Target, a winged helix-turn-helix transcriptional regulator from Actinomycetes: MVVGDRALIVCVSADVAVRERLMRQLDPGGVVLLCADLDELREILFPAQGSVLPGGPPEGLLVDQVGFKATWRGRTLPLTRLELRMLGCLAERSQEVWTYQALFTAVWDGVYLGDSAILHSAMKRLRGKLRATADGLEVETVRGIGYRLAVRL
Starting binder, the first template: SNNEALFILSPKYVDKEIDSLEKGLKKAKKKVGDNPDYSELLKKIEKYFKKVRKNKKEFLKPGKRIELLKQFVSMQMFFQRILN

Modelled complex:
């Protein structure tokens, strides 16, 4: 028998006894991951690409993801929840280029099925709103690589 | 939080894993309707489940099944965020 038919088993449970029982019952040569919650599992599967620092949000930009509100120089931005999440991600590392895949992962929880078209469409909508309501706040395209938040003038 | 999950990535169990994810997909589609931020991706997810069901041996090969796990976990979290 060629090795390669082994099961991959992942158990997510806060209950240590559940995880221990599964380990005793289901490890006949398979791979087993045991996590307390889905966020821990996600961090194992999608390690963070670098720190939240440096840079942080540009001065004048406030993004409140819990309150679903973003303001630029005191003016409320008319963003959908997804646009607000996208802007918040870009702002956290405003001095860096977010690759298409990294931004897709942060905004759509890593559901990436082969192209970035959905990201580009959402970015077009975000850009239109920033152009209309956020003088001096822009998203730059770095072609073939990704996006970066920029402040002009 | 009490988010429990069990993923068993093997030929015997992968259809059950997809069945569970499809319940979340149905709820997410109902919640978002035609919202363009989500609707095309949800359609692509539905096609992806069909592709996995038809090509289990390919998706469950060592090396490839970790990518399948990543997709399943991402989809679970994506659905949860839509529904919250």
């Amino acid at each position: 028998m060629v090795v390669g038919d082994r099961a991959l088993i992942v158990c997510v449970s806060a209950d240590v006894a559940v995880r221990e029982r599964l380990m005793r019952q289901l490890d006949p040569g398979g791979v087993v991951l045991l996590c307390a919650d889905l966020d821990e599992l996600r961090e194992i599967l999608f390690p963070a690409q670098g720190s939240v620092l440096p840079g942080g949000p540009p001065e004048g930009l406030l993004v409140d993801q819990v309150g679903f509100k973003a303001t630029w120089r005191g003016r409320t931005l008319p963003l959908t929840r997804l646009e607000l999440r996208m802007l918040g991600c870009l702002a956290e590392r405003s001095q860096e280029v977010w690759t298409y895949q990294a931004l897709f992962t942060a905004v759509w929880d890593g559901v990436y099925l082969g192209d970035s078209a959905i990201l580009h469409s959402a970015m077009k909508r975000l850009r239109g709103k920033l152009r209309a309501t956020a003088d001096g706040l822009e998203v730059e395209t770095v072609r073939g690589i990704g996006y970066r938040l920029a402040v002009r003038l | 939080s009490n988010n429990e999950a069990l993923f068993i990535l093997s030929p015997k169990y992968v259809d059950k894993e997809i069945d569970s994810l499809e319940k979340g997909l149905k709820k997410a589609k109902k919640k978002v309707g035609d919202n363009p931020d989500y609707s095309e991706l949800l359609k692509k997810i539905e096609k992806y489940f069909k592709k996995v069901r038809k090509n289990k041996k390919e998706f469950l090969k060592p090396g490839k099944r970790i990518e399948l796990l990543k997709q399943f976990v991402s989809m679970q979290m994506f659905f949860q965020r839509i529904l919250n």
All structures and outcomes here are computed; none of these binders has been made or tested in a laboratory.

Problem: Trial 1 makes two replacements in the binder, leucine 9 to glycine in the N-terminal loop and leucine 69 to phenylalanine in helix 4. Leu9 pairs backbone to backbone with the target's Leu8 and touches it; Leu69 lies against target Leu8, Val10 and Leu45. What is the predicted effect?

Solution: The pair is predicted to be neutral, and the template stays. Gly9 only grazes Leu8, while Phe69 keeps the old contacts of Leu69 and adds target Leu41. Binder Glu4 loses its hydrogen bond to target Ser13. The larger nonpolar ring at 69 may offset what is lost along the loop.

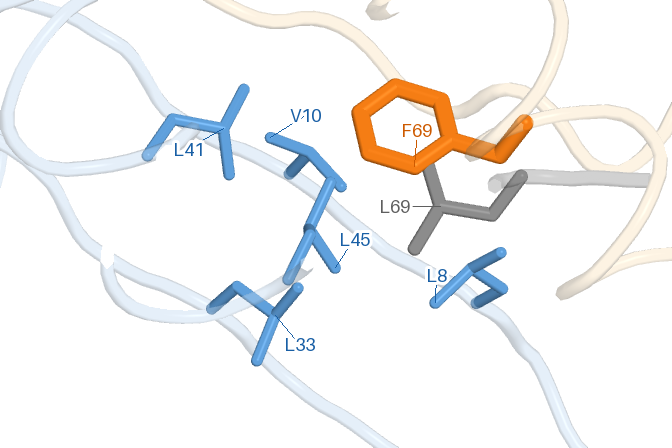
Close-up of leucine 69 to phenylalanine, old side chain gray, new one orange, and target residues, including Leu8, Val10, Leu41 and Leu45, blue. Throughout, dashed lines are the polar contacts of just the one model drawn; the text goes by what most predictions agree on, which may be fewer bonds.

Problem: Trial 2 changes phenylalanine 7 to serine in the loop and lysine 70 to proline in helix 4. In the template, Phe7 pairs through its backbone with target Val10 and covers it, and Lys70 lies along target Leu45 and Phe46. How does the variant rank?

Solution: It ranks level with the template, which is kept. Neither Ser7 nor Pro70 holds a steady contact with the target, the binder shifts in its predicted pose, and Glu4 and Ala5 lose hydrogen bonds to target Ser13 and Val12. The contacts do not explain why so much can go at no predicted cost.

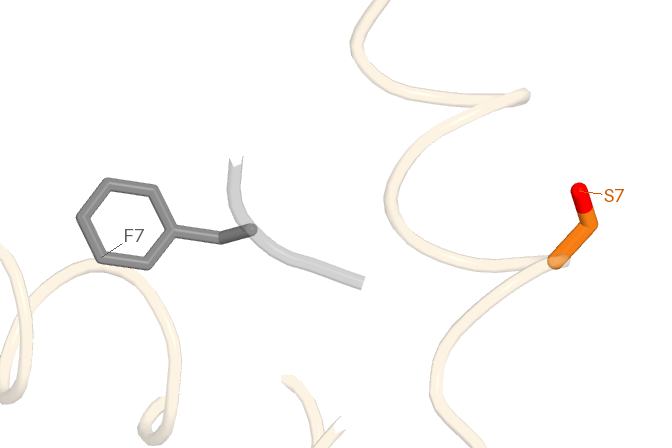
Close-up of phenylalanine 7 to serine, with the old binder laid onto the new pose; no target residue is close enough to be drawn.

Problem: Trial 3 pairs leucine 9 to isoleucine, in the loop, with lysine 44 to arginine, in helix 2. Leu9 bonds through its backbone to target Leu8, and Lys44 forms a salt bridge with target Asp115. Better, worse or level?

Solution: Level: the replacements are predicted to be neutral, and the template is unchanged. Ile9 repeats the contacts of Leu9. Arg44 keeps the salt bridge and also touches target Ile118. Both residues keep the character of the old ones, nonpolar at 9 and positive at 44, which probably explains the small effect.

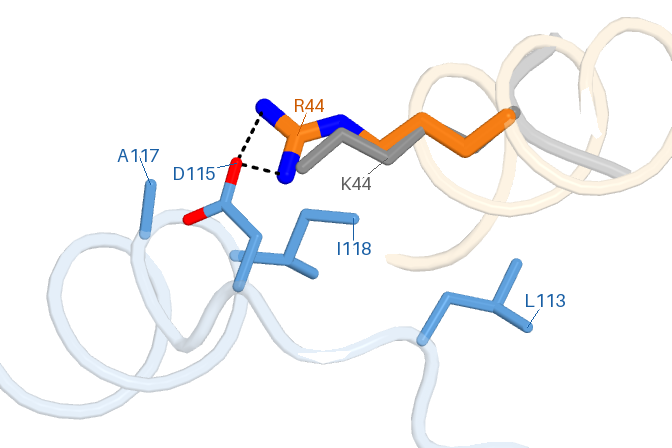
Close-up of lysine 44 to arginine, with target residues Leu113, Asp115, Ala117 and Ile118.

Problem: Trial 4 replaces two helix 4 residues, serine 74 to glycine and glutamine 76 to lysine. The Ser74 side chain hydrogen-bonds to the backbone of target Asp109, and the residue sits against Gly110 and Val111; Gln76 has only a slight contact with target Leu38. Does this help or hurt?

Solution: The variant is predicted to improve binding and becomes the new template. Gly74, with no side chain to offer, merely brushes Asp109 and Val111, and Lys76 is as marginal as Gln76 was. Elsewhere, Gln71 gains a hydrogen bond to the backbone of target Gly110, but Met75 loses Leu113 and Phe78 loses Val111. These contacts do not clearly account for the gain.

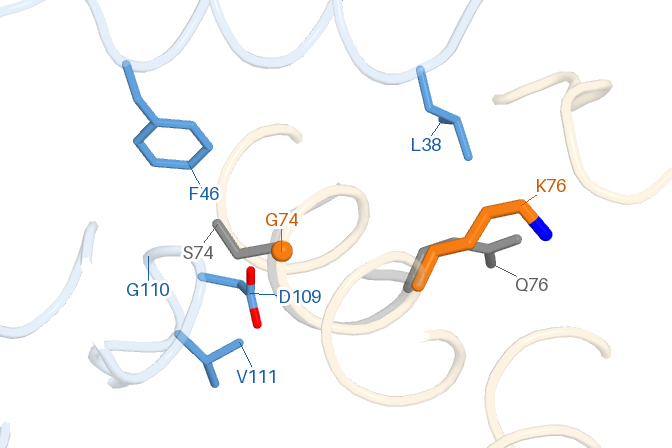
Close-up of serine 74 to glycine and glutamine 76 to lysine, with target residues Leu38, Phe46, Asp109, Gly110 and Val111.

Problem: Trial 5 changes glutamate 40 to tryptophan in helix 2 and methionine 75 to lysine in helix 4. Glu40 touches target Ile118, and Met75 rests on target Val111. What happens to the predicted binding?

Solution: The two replacements together are predicted to be strongly deleterious, so the template stays. The model places this binder too uncertainly for new contacts to be read. One likely factor is the positive charge of Lys75 where a nonpolar residue met Val111, but the trial cannot separate it from Trp40.

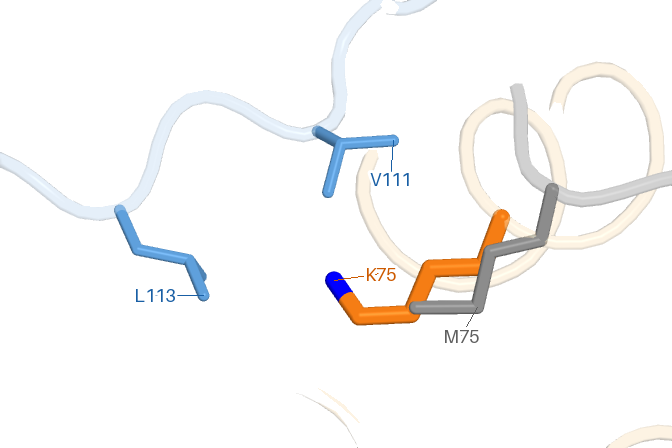
Close-up of methionine 75 to lysine, with target residues Val111 and Leu113.

Problem: Trial 6 makes four replacements: glutamate 4 to phenylalanine in the loop, and lysine 70 to leucine, glutamine 71 to isoleucine and phenylalanine 78 to asparagine in helix 4. Glu4 hydrogen-bonds to target Ser13; Lys70 touches Leu45 and Phe46; the Gln71 side chain bonds to the backbone of Gly110, Tyr112 and Leu113; Phe78 lies against Trp108 and Asp109. Where does the variant rank?

Solution: It ranks worse, and the template is retained. Phe4 has only light contact around Ser13, Leu70 keeps Leu45 alone, and Ile71 touches Leu113 without the hydrogen bonds. Asn78 still meets Trp108 and bonds to its backbone. A small polar residue may suit Trp108 less well than a nonpolar one, though four changes came at once.

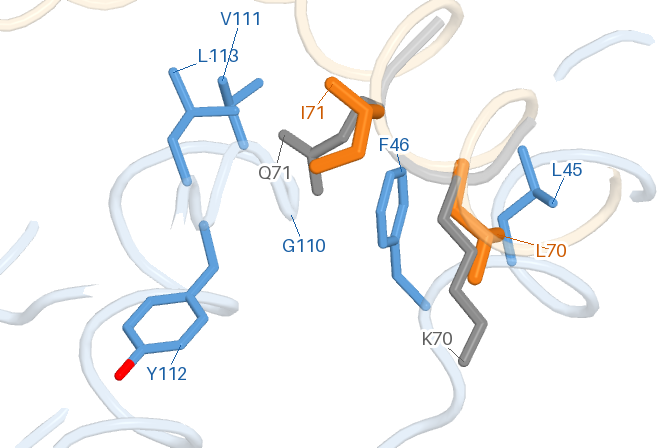
Close-up of glutamine 71 to isoleucine and lysine 70 to leucine, with target residues including Leu45, Phe46, Tyr112 and Leu113.

Problem: Trial 7 replaces phenylalanine 7 to leucine in the loop and arginine 81 to glutamine near the end of helix 4. Phe7 pairs with target Val10; Arg81 forms a salt bridge with target Asp109, with the like-charged Arg85 close by. Is the change tolerated?

Solution: No, it is predicted to impair binding, and the template remains. The predicted pose is too unsure to show what Leu7 and Gln81 touch. Gln81 has no charge with which to keep the salt bridge to Asp109, a plausible part of the loss.

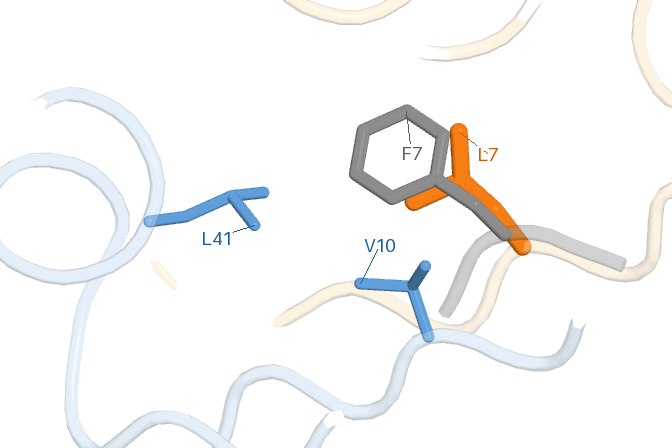
Close-up of phenylalanine 7 to leucine, with target residues Val10 and Leu41.

Problem: Trial 8 changes aspartate 37 to glutamate, in the loop before helix 2, and phenylalanine 78 to leucine, in helix 4. Asp37 hydrogen-bonds to target Thr80 and touches Leu82; Phe78 covers Trp108 and Asp109. How does the pair compare with the template?

Solution: It ranks far better and is the new template. Glu37 keeps Thr80 and Leu82 and adds a hydrogen bond from its own backbone to Trp108, despite having target Glu83 nearby. Leu78 holds Trp108 and Asp109 and reaches Val111. A nonpolar side chain at 78 probably suits Trp108 and Val111, but the pair does not show which replacement matters more.

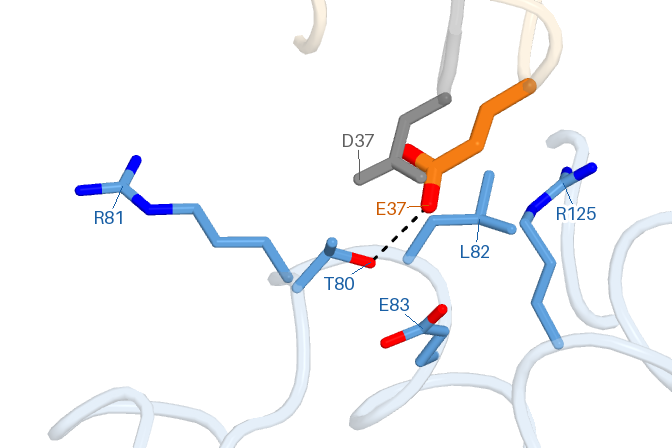
Close-up of aspartate 37 to glutamate, with target residues Thr80, Arg81, Leu82, Glu83 and Arg125.

Problem: Trial 9 brings four replacements: phenylalanine 7 to tyrosine in the loop, leucine 41 to methionine and tyrosine 48 to histidine in helix 2, and arginine 65 to tyrosine in helix 4. Phe7 pairs with target Val10, Leu41 sits among Phe104, Trp108, Val111 and Ile118, Tyr48 touches Leu113, and the Arg65 side chain bonds to the backbone of Arg6. What is the predicted result?

Solution: The set is predicted to be strongly deleterious; the template holds. Yet Tyr7, Met41 and His48 keep the contacts of their predecessors, and Tyr65 trades the hydrogen bond for contact with target Leu8 and Val31. Glu37 and Tyr38 both lose contacts with Trp108. These differences seem too modest to explain so large a drop.

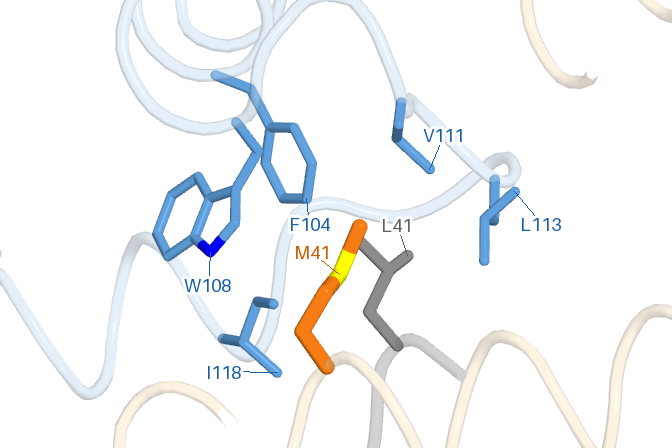
Close-up of leucine 41 to methionine, with target residues Phe104, Trp108, Val111, Leu113 and Ile118.

Problem: In trial 10 the replacements are alanine 5 to methionine, phenylalanine 7 to arginine and proline 36 to tyrosine, all in loops, and tyrosine 48 to methionine in helix 2. Ala5 and Phe7 pair through their backbones with target Val12 and Val10, Pro36 touches Arg125, and Tyr48 touches Leu113. Does the ranking move?

Solution: Hardly at all: the set is predicted to be neutral, and the template stays. Met5 and Arg7 keep their pairings, Met48 still meets Leu113, and Tyr36 just reaches Ser121. Glu37 swaps Thr80 for Ile118, Ser121 and Ala122. Backbone pairing does not rely on a particular side chain, which may be why 5 and 7 accept these changes.

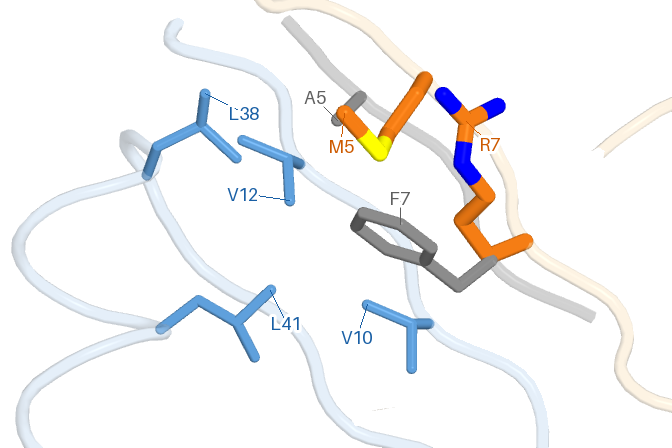
Close-up of alanine 5 to methionine and phenylalanine 7 to arginine, with target residues Val10, Val12, Leu38 and Leu41.

Problem: Trial 11 changes serine 1 to isoleucine and glutamate 4 to tyrosine, both near the binder's N-terminus. Ser1 has no steady contact with the target; Glu4 hydrogen-bonds to target Ser13. Which way does the prediction go?

Solution: Neither way; the variant is predicted to be neutral and the template is kept. Ile1 still touches nothing steadily. Tyr4 gives up the hydrogen bond but lies against Ser13 and Val18, and this added contact may balance the loss.

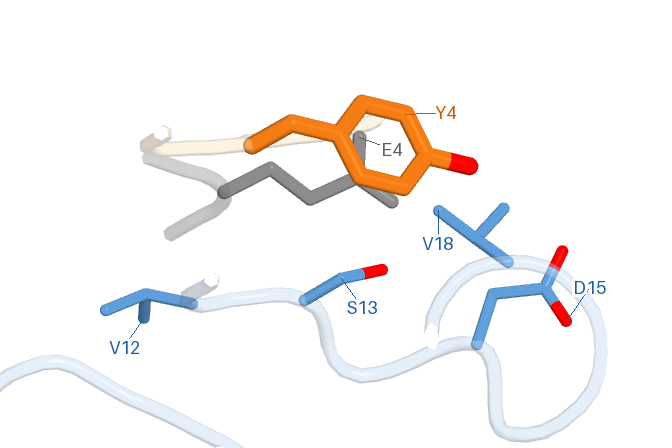
Close-up of glutamate 4 to tyrosine, with target residues Val12, Ser13, Asp15 and Val18.

Problem: Trial 12 replaces glutamate 37 to lysine in the loop and arginine 65 to tyrosine in helix 4. Glu37 bonds to target Thr80, touches Leu82 and bonds through its backbone to Trp108; the Arg65 side chain bonds to the backbone of Arg6. What does the reversed charge at 37, together with Tyr65, do?

Solution: The variant ranks far worse, and the template stands. No dependable pose emerges, so the new contacts are unknown. Lys37 puts a positive charge near target Arg125, which may repel it, although Tyr65 could share the blame.

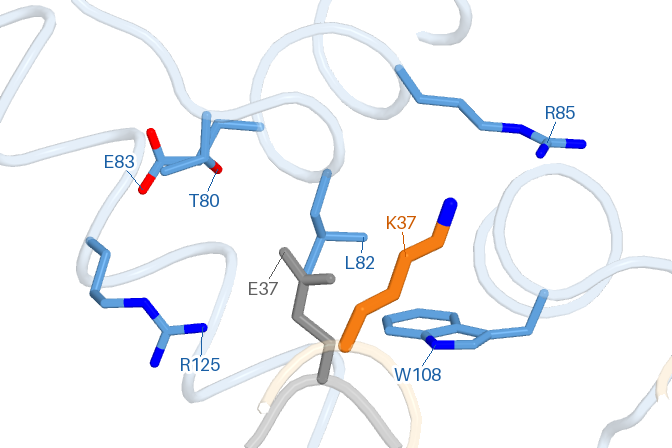
Close-up of glutamate 37 to lysine, with target residues including Thr80, Leu82, Glu83, Trp108 and Arg125.

Problem: Trial 13 combines serine 10 to leucine in the loop with leucine 69 to alanine, glutamine 71 to leucine and valine 73 to tryptophan in helix 4. Ser10 touches target Ala7; Leu69 covers Leu8, Val10 and Leu45; Gln71 bonds to the backbone of Tyr112 and touches Leu113; Val73 meets Leu41 and Leu45. What is the net effect?

Solution: The set is predicted to be beneficial and becomes the new template. The pose shifts: Ala5 and Leu6 let go of Val12 and Cys11, and Leu10, Ala69 and Trp73 have only marginal contacts. Leu71 lies against Val111 and Leu113, and Met77 gains Asp109. Nonpolar Leu71 fits those nonpolar neighbors, a possible contributor, but no single replacement can be credited.

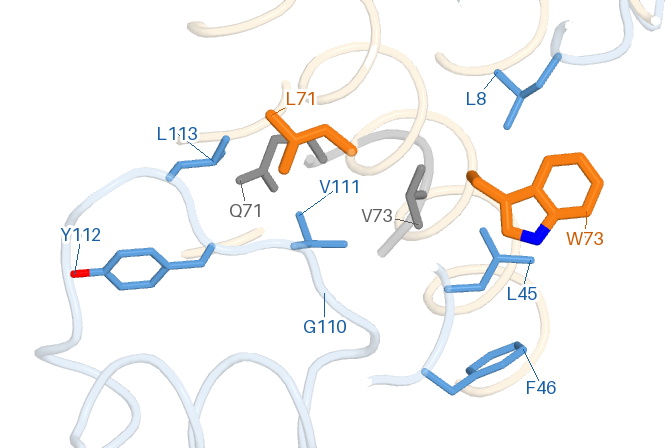
Close-up of glutamine 71 to leucine and valine 73 to tryptophan, with target residues including Leu45, Val111, Tyr112 and Leu113.

Problem: Trial 14 changes glutamate 17 to threonine in helix 1 and arginine 65 to isoleucine in helix 4. In the current template neither residue has a steady contact with the target. Does the pair matter?

Solution: Apparently not: it is predicted to be neutral, and the template is unchanged. The pose moves, but Thr17 and Ile65 also stay clear of the target. Positions that make no contact have little direct binding to lose.

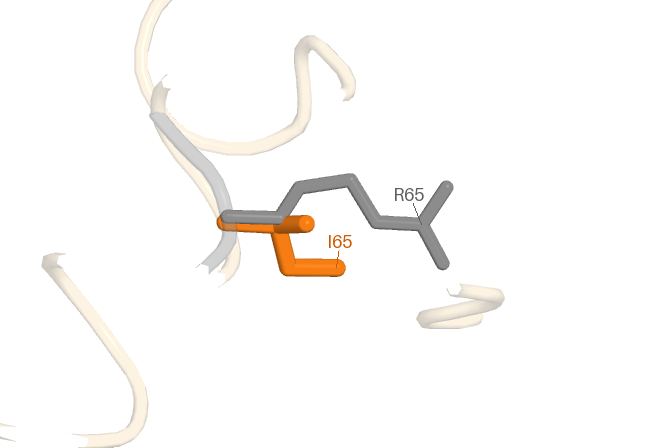
Close-up of arginine 65 to isoleucine, with the old binder laid onto the new pose; no target residue is close enough to be drawn.

Problem: Trial 15 makes four replacements: asparagine 3 to leucine and proline 36 to phenylalanine in loops, lysine 44 to leucine in helix 2, and leucine 78 to arginine in helix 4. Asn3 is free of the target, Pro36 touches Arg125, Lys44 forms a salt bridge with Asp115, and Leu78 covers Trp108, Asp109 and Val111. How does the set fare?

Solution: It is predicted to impair binding severely, so the template remains. The pose is too doubtful to read contacts from. Arg78 would bring a charge to the nonpolar surface of Trp108 and Val111, a likely problem, though the loss of Lys44's charge may also count.

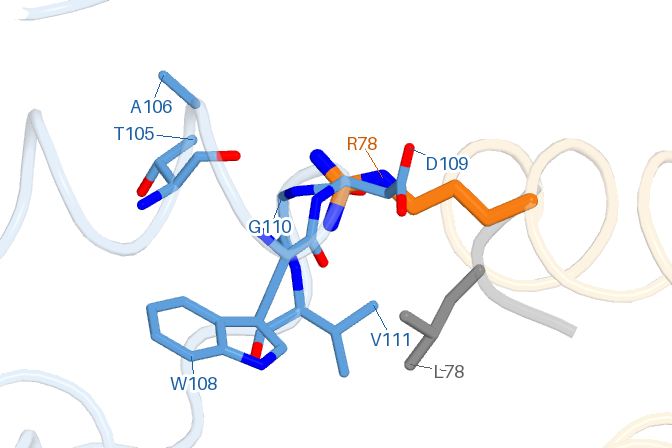
Close-up of leucine 78 to arginine, with the variant laid onto the earlier design's pose and target residues including Trp108, Asp109 and Val111.

Problem: Trial 16 replaces four loop residues: leucine 6 to phenylalanine, phenylalanine 7 to histidine, leucine 10 to glutamine and glutamate 37 to isoleucine. Leu6 has no steady contact, Phe7 touches target Leu8, Leu10 grazes Arg6, and Glu37 bonds to Thr80 and, by its backbone, to Trp108. What is predicted?

Solution: A large loss: the variant ranks far worse, and the template is kept. Its pose cannot be trusted enough to list contacts. The Ile37 side chain has neither charge nor hydrogen-bonding ability, which may matter most, since the other three residues had little contact to lose.

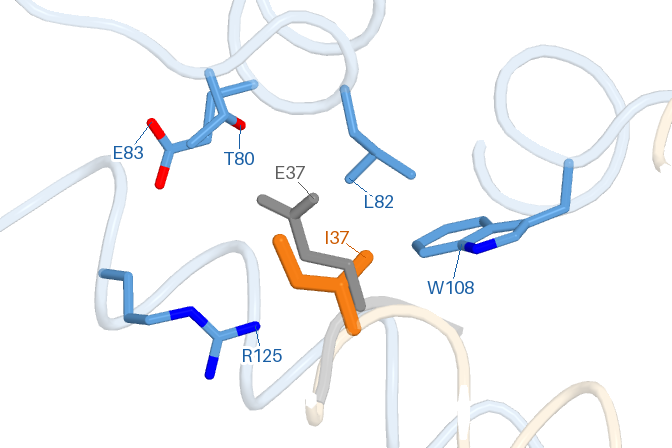
Close-up of glutamate 37 to isoleucine, with the variant laid onto the earlier design's pose and target residues Thr80, Leu82, Glu83, Trp108 and Arg125.

Problem: Trial 17 changes glutamate 37 to glutamine in the loop and isoleucine 66 to valine in helix 4. Glu37 has the contacts described in trial 16; Ile66 has no steady contact with the target. Is a neutral side chain of similar size enough at 37?

Solution: The prediction says no: the pair is strongly deleterious, and the template stays. Gln37 keeps its hydrogen bond to Thr80, its touch on Leu82 and its backbone bond to Trp108, while Val66 just reaches Leu8 and the pose shifts. What Gln37 lacks is the negative charge, a plausible reason near Arg125, although Ile66 changed too.

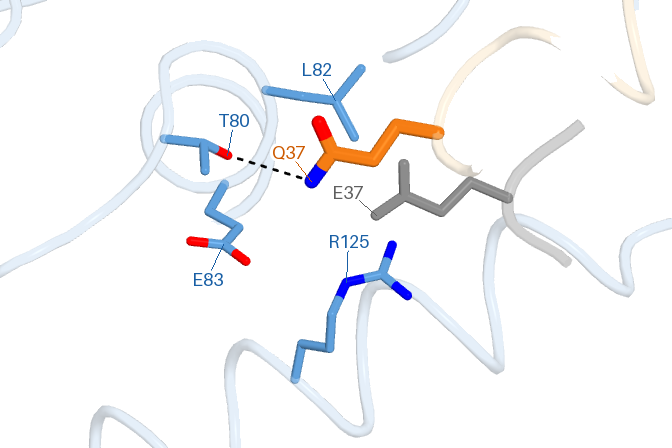
Close-up of glutamate 37 to glutamine, with target residues Thr80, Leu82, Glu83 and Arg125.

The best design overall is the one from trial 13, predicted to be far better than the starting binder.
Final binder: SNNEALFILLPKYVDKEIDSLEKGLKKAKKKVGDNPEYSELLKKIEKYFKKVRKNKKEFLKPGKRIELAKLFWGMKMLFQRILN

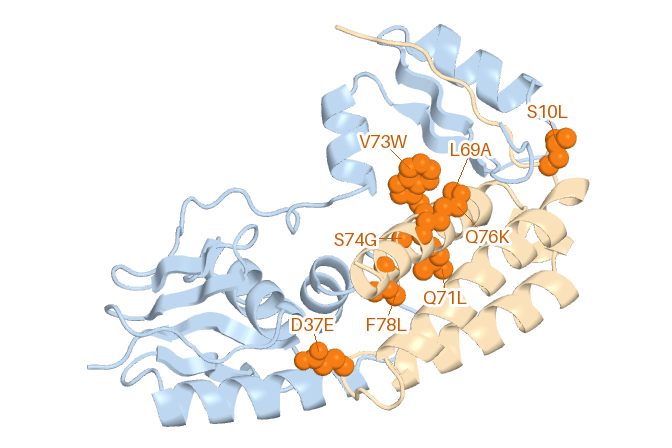
The whole final complex, target pale blue and binder pale orange, with the side chains that differ from the start as orange spheres.

What the predictions favor on this target is a nonpolar core with charged residues around it. Binder positions 41, 45, 48, 71, 75 and 78 face a patch formed by target Phe104, Trp108, Val111, Leu113 and Ile118. Position 78 is the most consistent: leucine appears in a much better variant, asparagine and arginine in worse ones. Leucine at 71 sits in a better variant, isoleucine in a worse one, so shape may matter there. Lysine at 75 and histidine at 48 appear only in much worse sets, while methionine at 48 is tolerated.

Position 37 calls for an acid, and glutamate is the predicted choice. Lysine, isoleucine and glutamine there all fall in much worse variants, each with a partner change that leaves some doubt. Positions 44 and 81 favor positive side chains, facing target Asp115 and Asp109: arginine serves as well as lysine at 44, and the variants that drop either charge rank worse.

The N-terminal loop is more forgiving. Several changes at 4, 5, 7 and 9 are neutral, and the final design gives up much of that edge. Tyrosine at 65 is best avoided, since both sets containing it rank far worse, though never on its own. Above all, the predictions advise against placing polar or charged side chains on the Trp108 and Val111 surface, and against removing the negative charge at 37.